Mutating a nanobody against a Nitrospirota nucleotidyltransferase domain protein

The starting design was a nanobody (VHH) of 124 residues, modelled against a nucleotidyltransferase domain-containing protein from a Nitrospirota bacterium. It sat over the end of a target helix and the loop that followed it, with all three CDRs taking part.

Target sequence, possibly one domain of the full protein: MATKALKRENRPELRGFVRGVSRDLGDLLEEIILFGSAARGSLKPDSDIDVLVVLKRRSLSSSREVTRLATEMLLRYGRYLSVKIMTRRMFQNLLRLETPFMLNIRRDGKVLWKKG

Starting nanobody: QVQLVESVGGLVQPGDSLRLSCAASGPTSGILLTAWFRQVPGKEREFVSHITILGRALYADSVEGRFTISRDSAKRTVYLQMNTLAPEDTAAYYCAAAGISGGGFSLRRAIVSWGQGTLVTVSS

A model of the two together, with the target as the first chain:
Amino acid sequence: MATKALKRENRPELRGFVRGVSRDLGDLLEEIILFGSAARGSLKPDSDIDVLVVLKRRSLSSSREVTRLATEMLLRYGRYLSVKIMTRRMFQNLLRLETPFMLNIRRDGKVLWKKG
Amino acid sequence: QVQLVESVGGLVQPGDSLRLSCAASGPTSGILLTAWFRQVPGKEREFVSHITILGRALYADSVEGRFTISRDSAKRTVYLQMNTLAPEDTAAYYCAAAGISGGGFSLRRAIVSWGQGTLVTVSS
Repeated sequence: MATKALKRENRPELRGFVRGVSRDLGDLLEEIILFGSAARGSLKPDSDIDVLVVLKRRSLSSSREVTRLATEMLLRYGRYLSVKIMTRRMFQNLLRLETPFMLNIRRDGKVLWKKG
Repeated sequence: QVQLVESVGGLVQPGDSLRLSCAASGPTSGILLTAWFRQVPGKEREFVSHITILGRALYADSVEGRFTISRDSAKRTVYLQMNTLAPEDTAAYYCAAAGISGGGFSLRRAIVSWGQGTLVTVSS
């Protein structure tokens, strides 16, 4: 289930990030969503790729691991990943409030991974 | 603080090539990449290219295929080979070193040091 969303994205930095996060965070990981200019197909060479990571819960160690993996992708592939992290509860709250951010996620976001 | 020194630029003709270098001195701990930017008077500095310490390079669309960035870790130097130069490439060229970047940052916000710049003029 989770790997189907990954096959629709050909950027190796995204594949590597998704694989690393799912491996290292395991059961904590709920969803990974691509958004912003990369999701819309308008990414510029010096732009970062926007990624949302939804977790069951947050901790210092989970945030540190996500940051470590994003840095690894920068070094290997040359592209900055701009990663936002939130819990499933916060994600649902922002959807309920219809914030501009969450409306853009619903309109343009592409699921790269989702717990089955 | 890392210090960056660009090579002397120059005046060249359309179609010519020129190679710039950016030599780093001082502490480089925490530096993940070196980038080149260029600036035409009255405009903001624009991204040209960068290369990570692992050798991965990216290019602005306007220079891809004509410019090549490379690095020599033994000499602590990054090079920009500029081929098929055109008048629109005329600018002050700056190298920059970028440090550790967390989520939510662009390359520009990750820069910790700039060179003083070097002028490249391609006559029209």

Residues are numbered sequentially along each chain, without an antibody numbering scheme. From CDR1, L32 lay against target L74 and L75 on the helix, and L33 against target Y80 in the loop. CDR2 gathered T52, I53 and L54 around target L75, while T52 and H50 hydrogen-bonded to the target backbone at L75 and G78, respectively. Further along CDR2, R56 covered target R76, Y77 and G78, and L58 covered target G78 and R79. Framework F47 rested on target D46 in a neighbouring loop. CDR3 brought L107 and A110 against target Y80, and the backbone of its G104 hydrogen-bonded to target S82.

All the structures and outcomes here came from computational prediction, and none was measured in a laboratory. Each variant was made by mutating the running best nanobody, initially the starting design, and was compared with it.

1. L33->Q put a polar amide in place of the CDR1 leucine that lay against target Y80. Predicted affinity decreased, and the starting design remained the running best. The variant could not be placed reliably on the target, so its contacts were unknown. Glutamine is close to leucine in size but costs more to remove from water, which probably made it a poorer partner for the tyrosine ring.

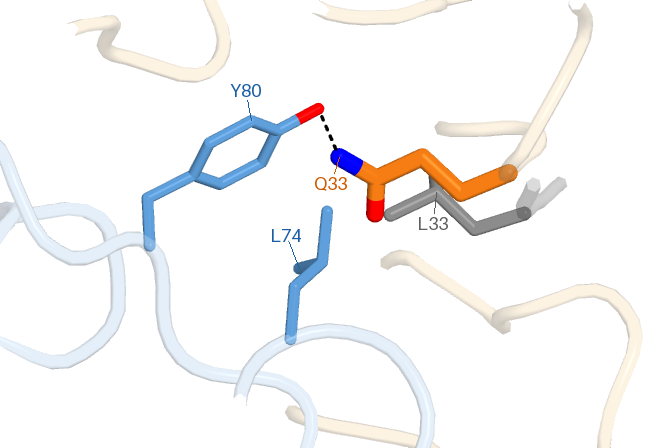
L33->Q beside target L74 and Y80, with the old side chain in gray, the new one in orange and target residues in blue. The close-ups each come from a single predicted structure, whose polar contacts are dashed; the description keeps to bonds found in a majority of the models.

2. G30->R added a long, positively charged side chain at a CDR1 position that had no consistent contact with the target. Predicted affinity was essentially unchanged, and the mutation was not kept. The arginine found no lasting partner either, which suggested that this position lay outside the interface.

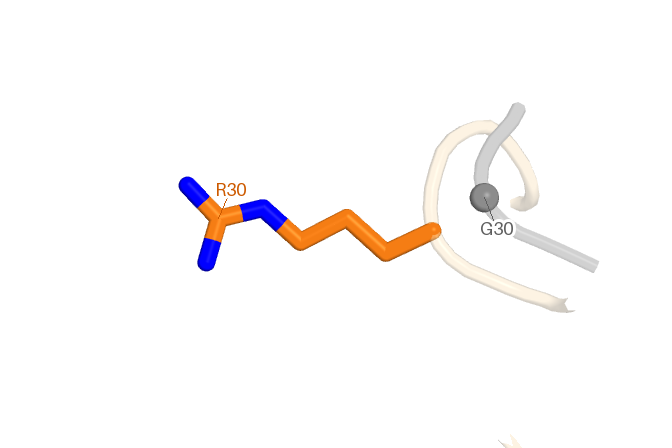
G30->R in CDR1, with no target residue near enough to be drawn.

3. S101->T and F105->L were made together in CDR3, where the serine grazed target Y80 and the phenylalanine lightly touched target D48, Y80 and S82. The pair left predicted affinity about where it had been and was set aside. T101 had no regular contact, and L105 only brushed target D48 and Y80. These conservative exchanges apparently had little to disturb, since the original contacts were marginal.

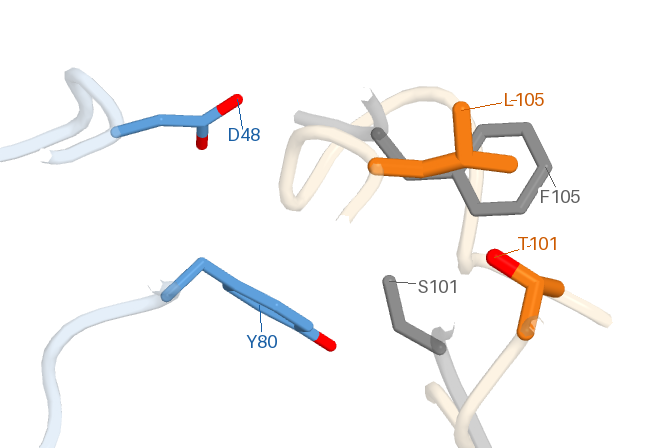
S101->T and F105->L, shown with target D48 and Y80.

4. L58->M replaced the branched CDR2 side chain over target G78 and R79 with a longer, more flexible one. Predicted affinity increased, and this variant became the running best. The methionine kept the leucine's contacts and also reached target P45, although binder R56 stopped resting on target G78. The likely gain was that an unbranched hydrophobic chain could bridge the two target loops and meet the nonpolar ring of the proline.

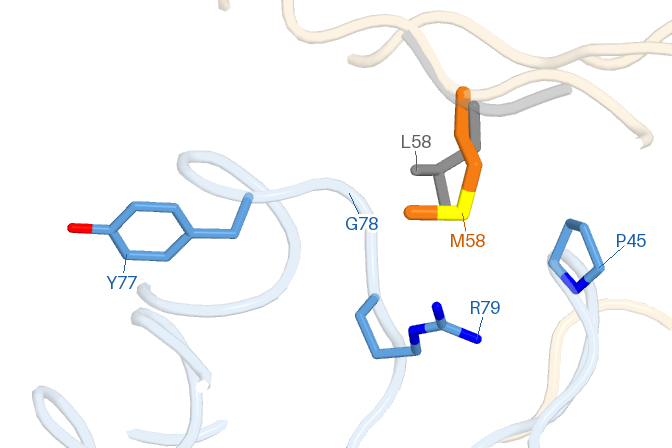
L58->M among target P45, Y77, G78 and R79.

5. I100->L moved the branch point of a CDR3 side chain that leaned on target Y80 in the running best. There was no appreciable change in predicted affinity, so isoleucine stayed. The leucine lay against target T71 on the helix instead, seemingly trading one contact for another of similar worth.

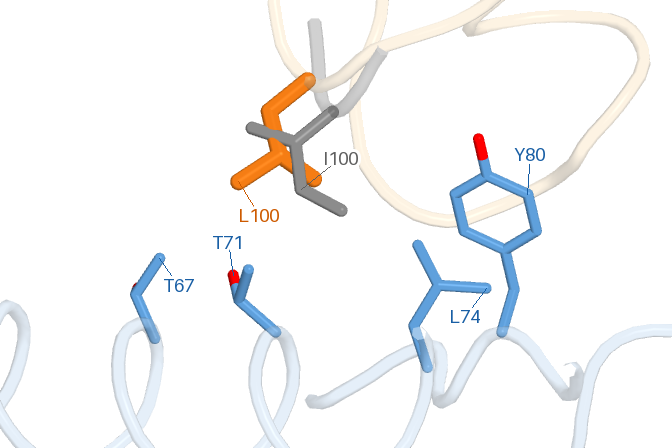
I100->L near target T67, T71, L74 and Y80.

6. L32->F, Y59->N and F105->Y altered all three CDRs at once. L32 had rested on target L74 and L75, Y59 had skimmed target P45, and F105 by now lay along target Y80, L81 and S82. Predicted affinity decreased sharply, no dependable pose emerged, and the variant was dropped. A phenyl ring at binder position 32 may have crowded the helix, or the new hydroxyl at 105 may have lacked a partner, but the three mutations could not be separated.

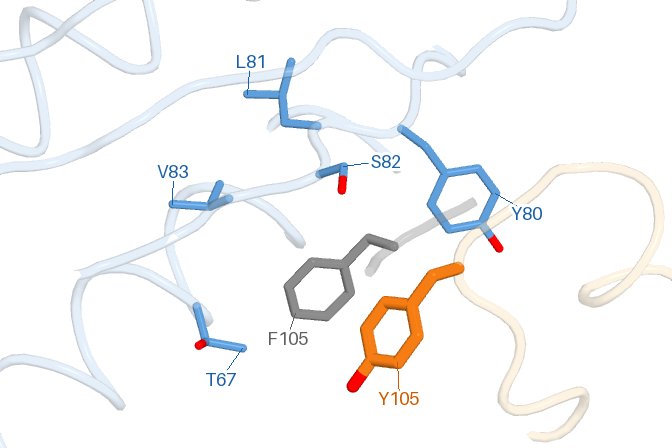
F105->Y with target T67, Y80, L81, S82 and V83.

7. Y59->V exchanged the CDR2 tyrosine at the fringe of target P45 for a small, beta-branched residue. The result was a decrease in predicted affinity, and the tyrosine was retained. Valine made the same glancing contact, so the contacts did not explain the loss. The aromatic ring may have helped support the nanobody's own structure next to M58.

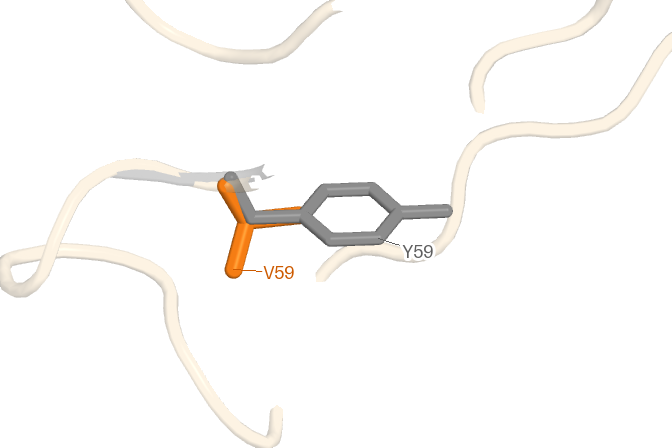
Y59->V in CDR2, with no target residue within drawing distance.

8. I53->P introduced proline into CDR2, at one of the side chains clustered on target L75. A large decrease in predicted affinity followed, with no reliable placement of the nanobody, and the running best stood. Proline has less reach than isoleucine, lacks a backbone NH and restricts the main chain. It plausibly distorted the turn that also presented binder T52 and L54 to the same target leucine.

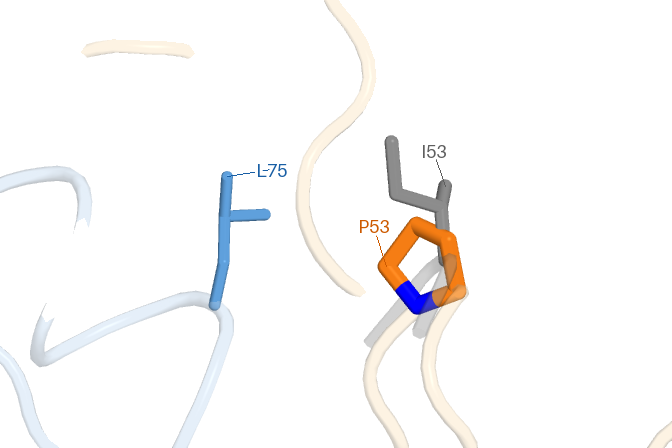
I53->P next to target L75.

9. T52->N, I100->P and F105->L came as a set. T52 had touched target L75 and hydrogen-bonded to its backbone, I100 had met target Y80, and F105 had covered target Y80 through S82. Predicted affinity decreased steeply, and the set was discarded. The pose was too uncertain to interpret. F105->L had been tolerated in variant 3, on an earlier background, so suspicion fell more on the altered hydrogen-bonding group in CDR2 or the proline in CDR3, though neither was isolated.

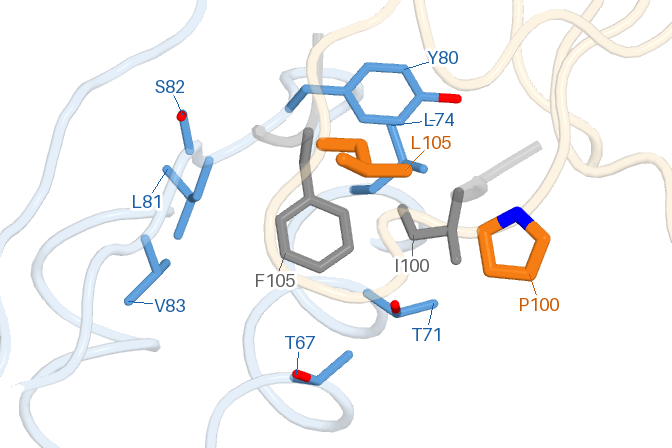
I100->P and F105->L, with target T67, T71, L74 and the stretch from Y80 to V83.

10. F105->A cut the CDR3 ring lying along target Y80, L81 and S82 back to a methyl group. Predicted affinity increased, making this the new running best. The alanine had only faint contact with target D48 and S82, so its own packing did not account for the gain. One possibility was that a bulky residue here, whether phenylalanine or the leucine tried earlier, hindered CDR3 from settling beside the target strand.

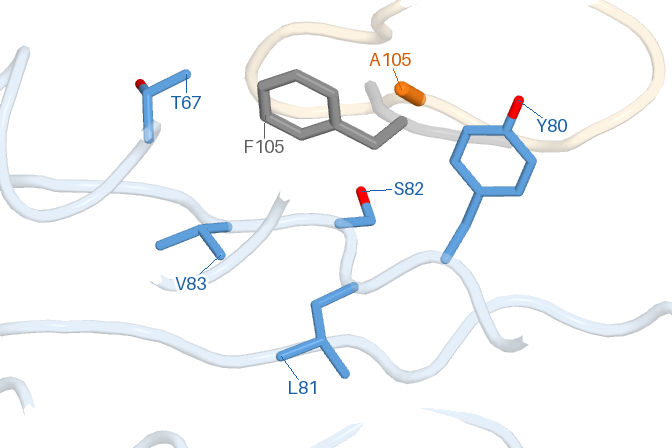
F105->A alongside target T67, Y80, L81, S82 and V83.

11. R56->A, I100->L and A110->I were combined. The arginine had lain on target R76 and Y77 and hydrogen-bonded to the backbone of the latter, I100 now only grazed target T71, and A110 sat against target Y80. Predicted affinity increased, and all three mutations were carried forward. The nanobody shifted on the target, leaving A56 against target Y77, L100 nestled among target T71, L74 and Y80, and I110 just within reach of that tyrosine. Binder L32 gained target T71, binder L33 gained target L74, and binder A105 formed a main-chain hydrogen bond with the backbone of target I85. In exchange, M58 left target G78 and L107 left target Y80. The benefit probably came from this reseating against the helix and strand, perhaps helped by removing a positive charge near target R76. No single mutation could be credited, and I100->L alone had been neutral in variant 5.

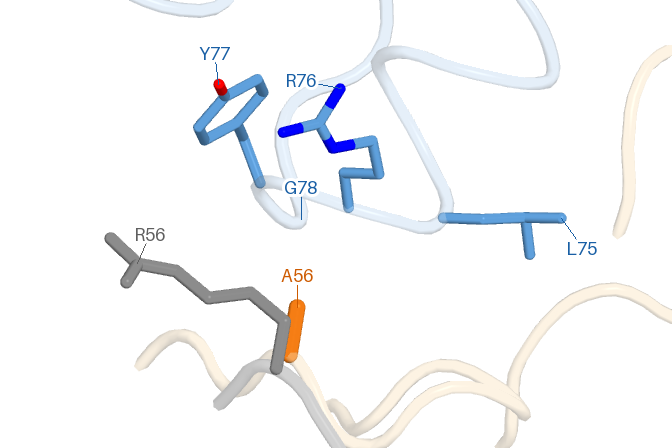
R56->A by target L75, R76, Y77 and G78.

12. S101->L placed a hydrophobic side chain at a CDR3 position with no persistent target contact. Predicted affinity held steady, and the running best kept its serine. The leucine did not engage the target either, presumably because the side chain pointed away from it.

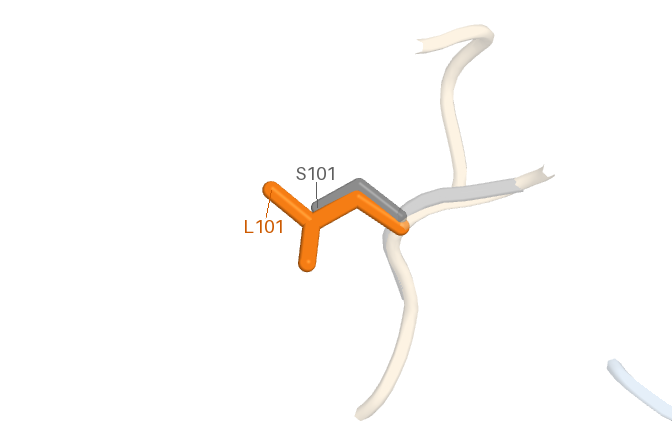
S101->L in CDR3, with no target residue close enough to appear.

13. T52->H substituted an imidazole ring for the threonine tucked against target L74 and L75 and hydrogen-bonded to the backbone of the latter. Predicted affinity decreased greatly, and the variant, which had no well-defined bound position, was rejected. The site appeared to need a compact residue with a hydroxyl close to the main chain. Histidine can also donate a hydrogen bond, but from farther out and with more bulk, and the asparagine in variant 9 may have had a similar problem of reach.

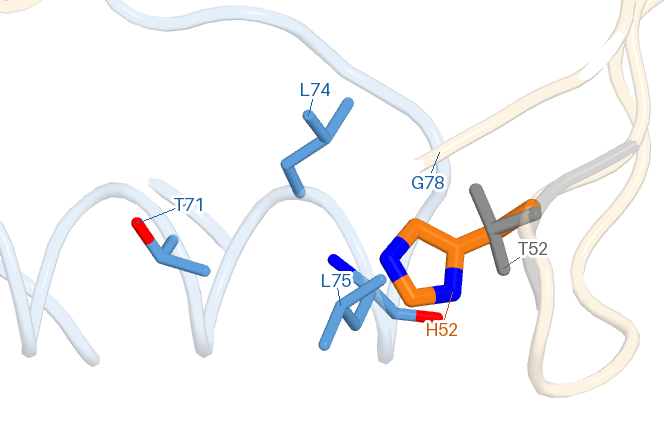
T52->H, overlaid on the earlier design's pose, with target T71, L74, L75 and G78.

14. A56->N and L100->P changed the alanine touching target Y77 and the leucine seated among target T71, L74 and Y80. Together they caused a large decrease in predicted affinity, and neither was kept. No trustworthy pose was obtained. Proline was the likelier culprit, as it would both shorten the side chain and constrain CDR3, and it had also been present at binder position 100 in variant 9. It was never tried alone, however, and the asparagine could have contributed.

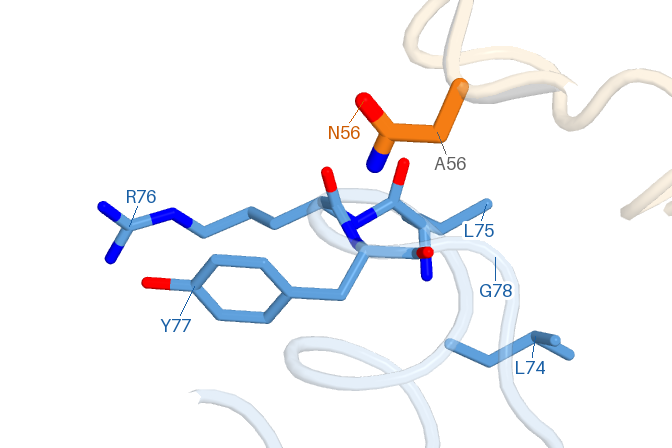
A56->N, placed on the earlier design's pose, with target L74 through G78.

15. L100->F offered a larger, aromatic side chain to the patch of target T71, L74 and Y80 that the leucine occupied. Predicted affinity stayed much the same, and leucine remained. The phenylalanine preserved those contacts and extended to target A70. The patch seemed roomy enough for either hydrophobic residue, with the wider coverage bringing no net advantage.

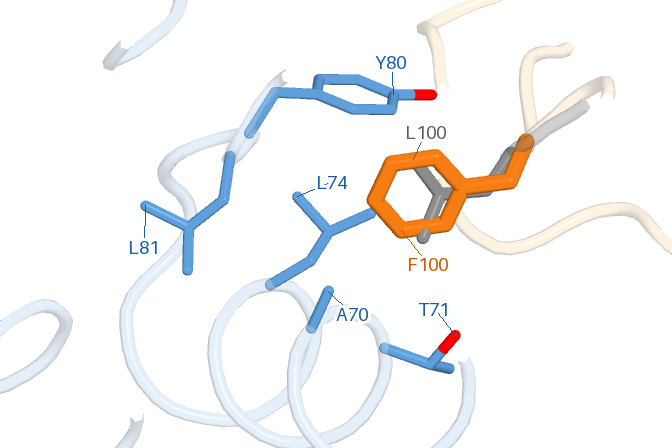
L100->F amid target A70, T71, L74, Y80 and L81.

16. G99->F added a bulky ring to the CDR3 glycine whose backbone hydrogen-bonded to target Y80. This decreased predicted affinity severely, left the binding mode unresolved and was not pursued. Glycine probably allowed the main chain to approach the tyrosine closely, or to adopt angles that are unfavourable for other residues, and phenylalanine would interfere with either role.

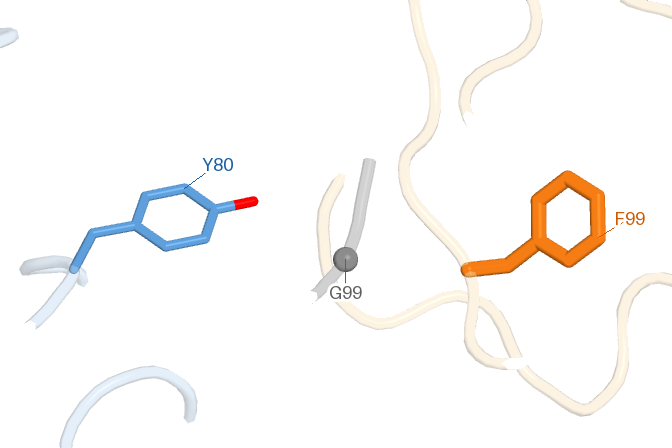
G99->F, superimposed on the earlier design's pose, beside target Y80.

17. A105->I and R109->D were paired in CDR3. A105 had shared a backbone hydrogen bond with target I85, while R109 had formed a salt bridge with target D48, hydrogen-bonded to the backbone of target D46 and lain against target Y80. Predicted affinity decreased by a wide margin, and the running best was unchanged. In the shifted pose, D109 had no stable partner, and the backbones of binder I105 and L107 bonded to target S82 and D48, respectively. Binder L33 lost target L74 and Y80, and binder G99 lost its hydrogen bond to that tyrosine. Repulsion between the new aspartate and the acidic target loop was the natural explanation, though the beta-branched isoleucine may also have disturbed the pairing with the strand.

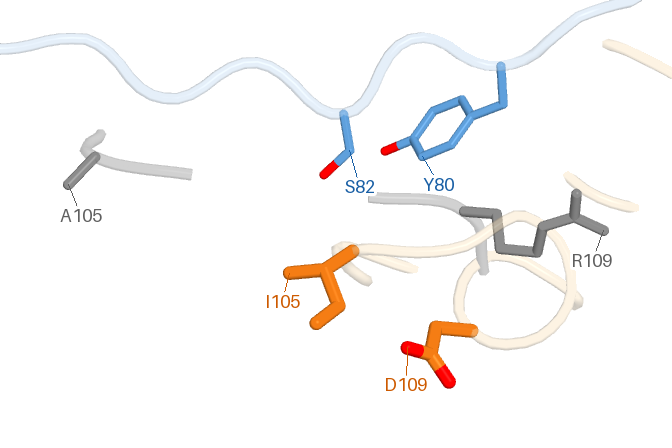
A105->I and R109->D with target Y80 and S82, the old binder laid onto the new pose.

18. L33->I and S106->G altered the CDR1 leucine that contacted target L74 and Y80 and a CDR3 serine that brushed target V83 and K84. The decrease in predicted affinity was large, and the pair was abandoned. Without a credible pose, the cause remained open. Branching nearer the backbone might have spoiled the fit at binder position 33, and another glycine might have made an already glycine-rich CDR3 too mobile.

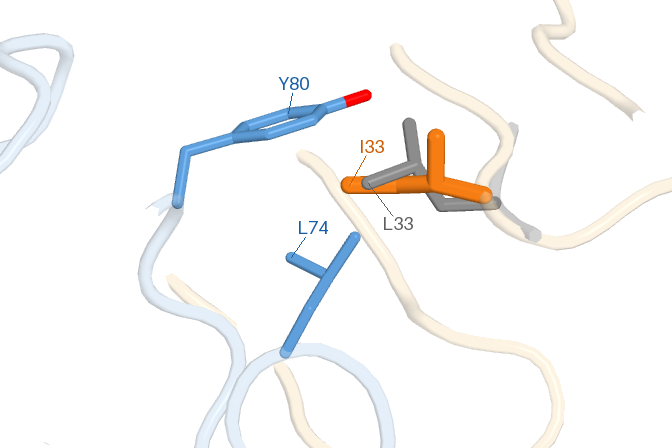
L33->I, set onto the earlier design's pose, with target L74 and Y80.

19. S101->L and L107->V were made together. The serine had no regular contact, whereas L107 rested on target T67 and V83 and shared a backbone hydrogen bond with the latter. Predicted affinity increased, and the variant became the running best. V107 kept the leucine's interactions, and L101 remained without a partner. Elsewhere, binder L100 reached target A70, and the backbone of binder G103 gained a hydrogen bond to target T67. Because S101->L alone had been neutral on this background in variant 12, the gain pointed to L107->V, by itself or in concert with it. The shorter side chain probably let CDR3 draw closer to the helix.

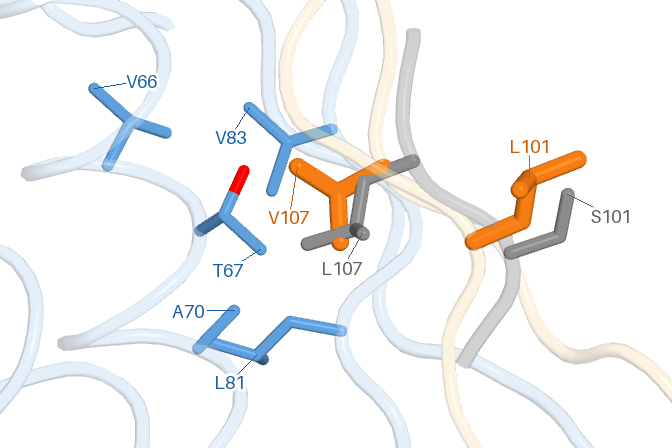
L107->V and S101->L, shown with target V66, T67, A70, L81 and V83.

Variant 19 was the best design overall, with a large increase in predicted affinity over the start and a confidently modelled interface. It carried R56->A, L58->M, I100->L, S101->L, F105->A, L107->V and A110->I.

Final nanobody: QVQLVESVGGLVQPGDSLRLSCAASGPTSGILLTAWFRQVPGKEREFVSHITILGAAMYADSVEGRFTISRDSAKRTVYLQMNTLAPEDTAAYYCAAAGLLGGGASVRRIIVSWGQGTLVTVSS

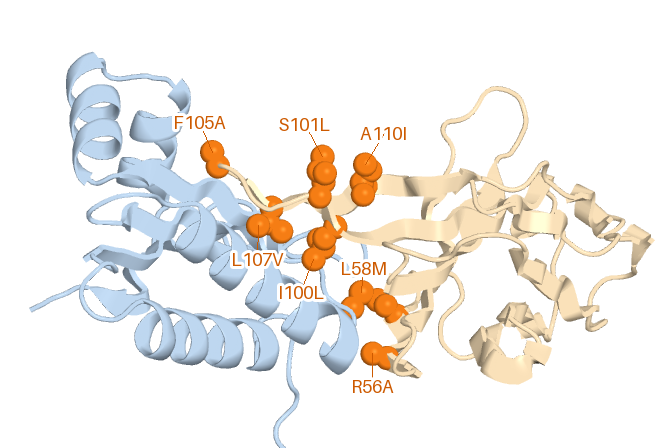
The whole final complex, with the target in pale blue, the binder in pale orange and the side chains that differ from the start as orange spheres.

The predictions favored a binder that covered target T71, L74, L75 and Y80 with hydrophobic side chains. Binder L32, L33, I53, L54 and L100 did that work, with phenylalanine an equal alternative at 100. Around this core, the favored design kept a compact threonine at binder position 52 and a histidine at 50 to hydrogen-bond to the target backbone, and a glycine at 99 beside target Y80. At the neighbouring target loop, methionine at binder position 58 reached target P45, and arginine at 109 complemented the acidic target D48.

Along the target strand, the predictions favored small side chains and main-chain pairing, with binder A105 bonded to target I85 and binder V107 to target V83. The backbones of binder G103 and G104 engaged target T67 and S63 on the adjacent helix. Binder positions 30 and 101 tolerated substitution but offered nothing by themselves. The predictions argued against a polar residue at binder position 33, bulk at 52 or 99, proline at 53 and valine in place of Y59. With less certainty, because they were tried only alongside other mutations, proline at 100 and a negative charge at 109 were also changes to avoid.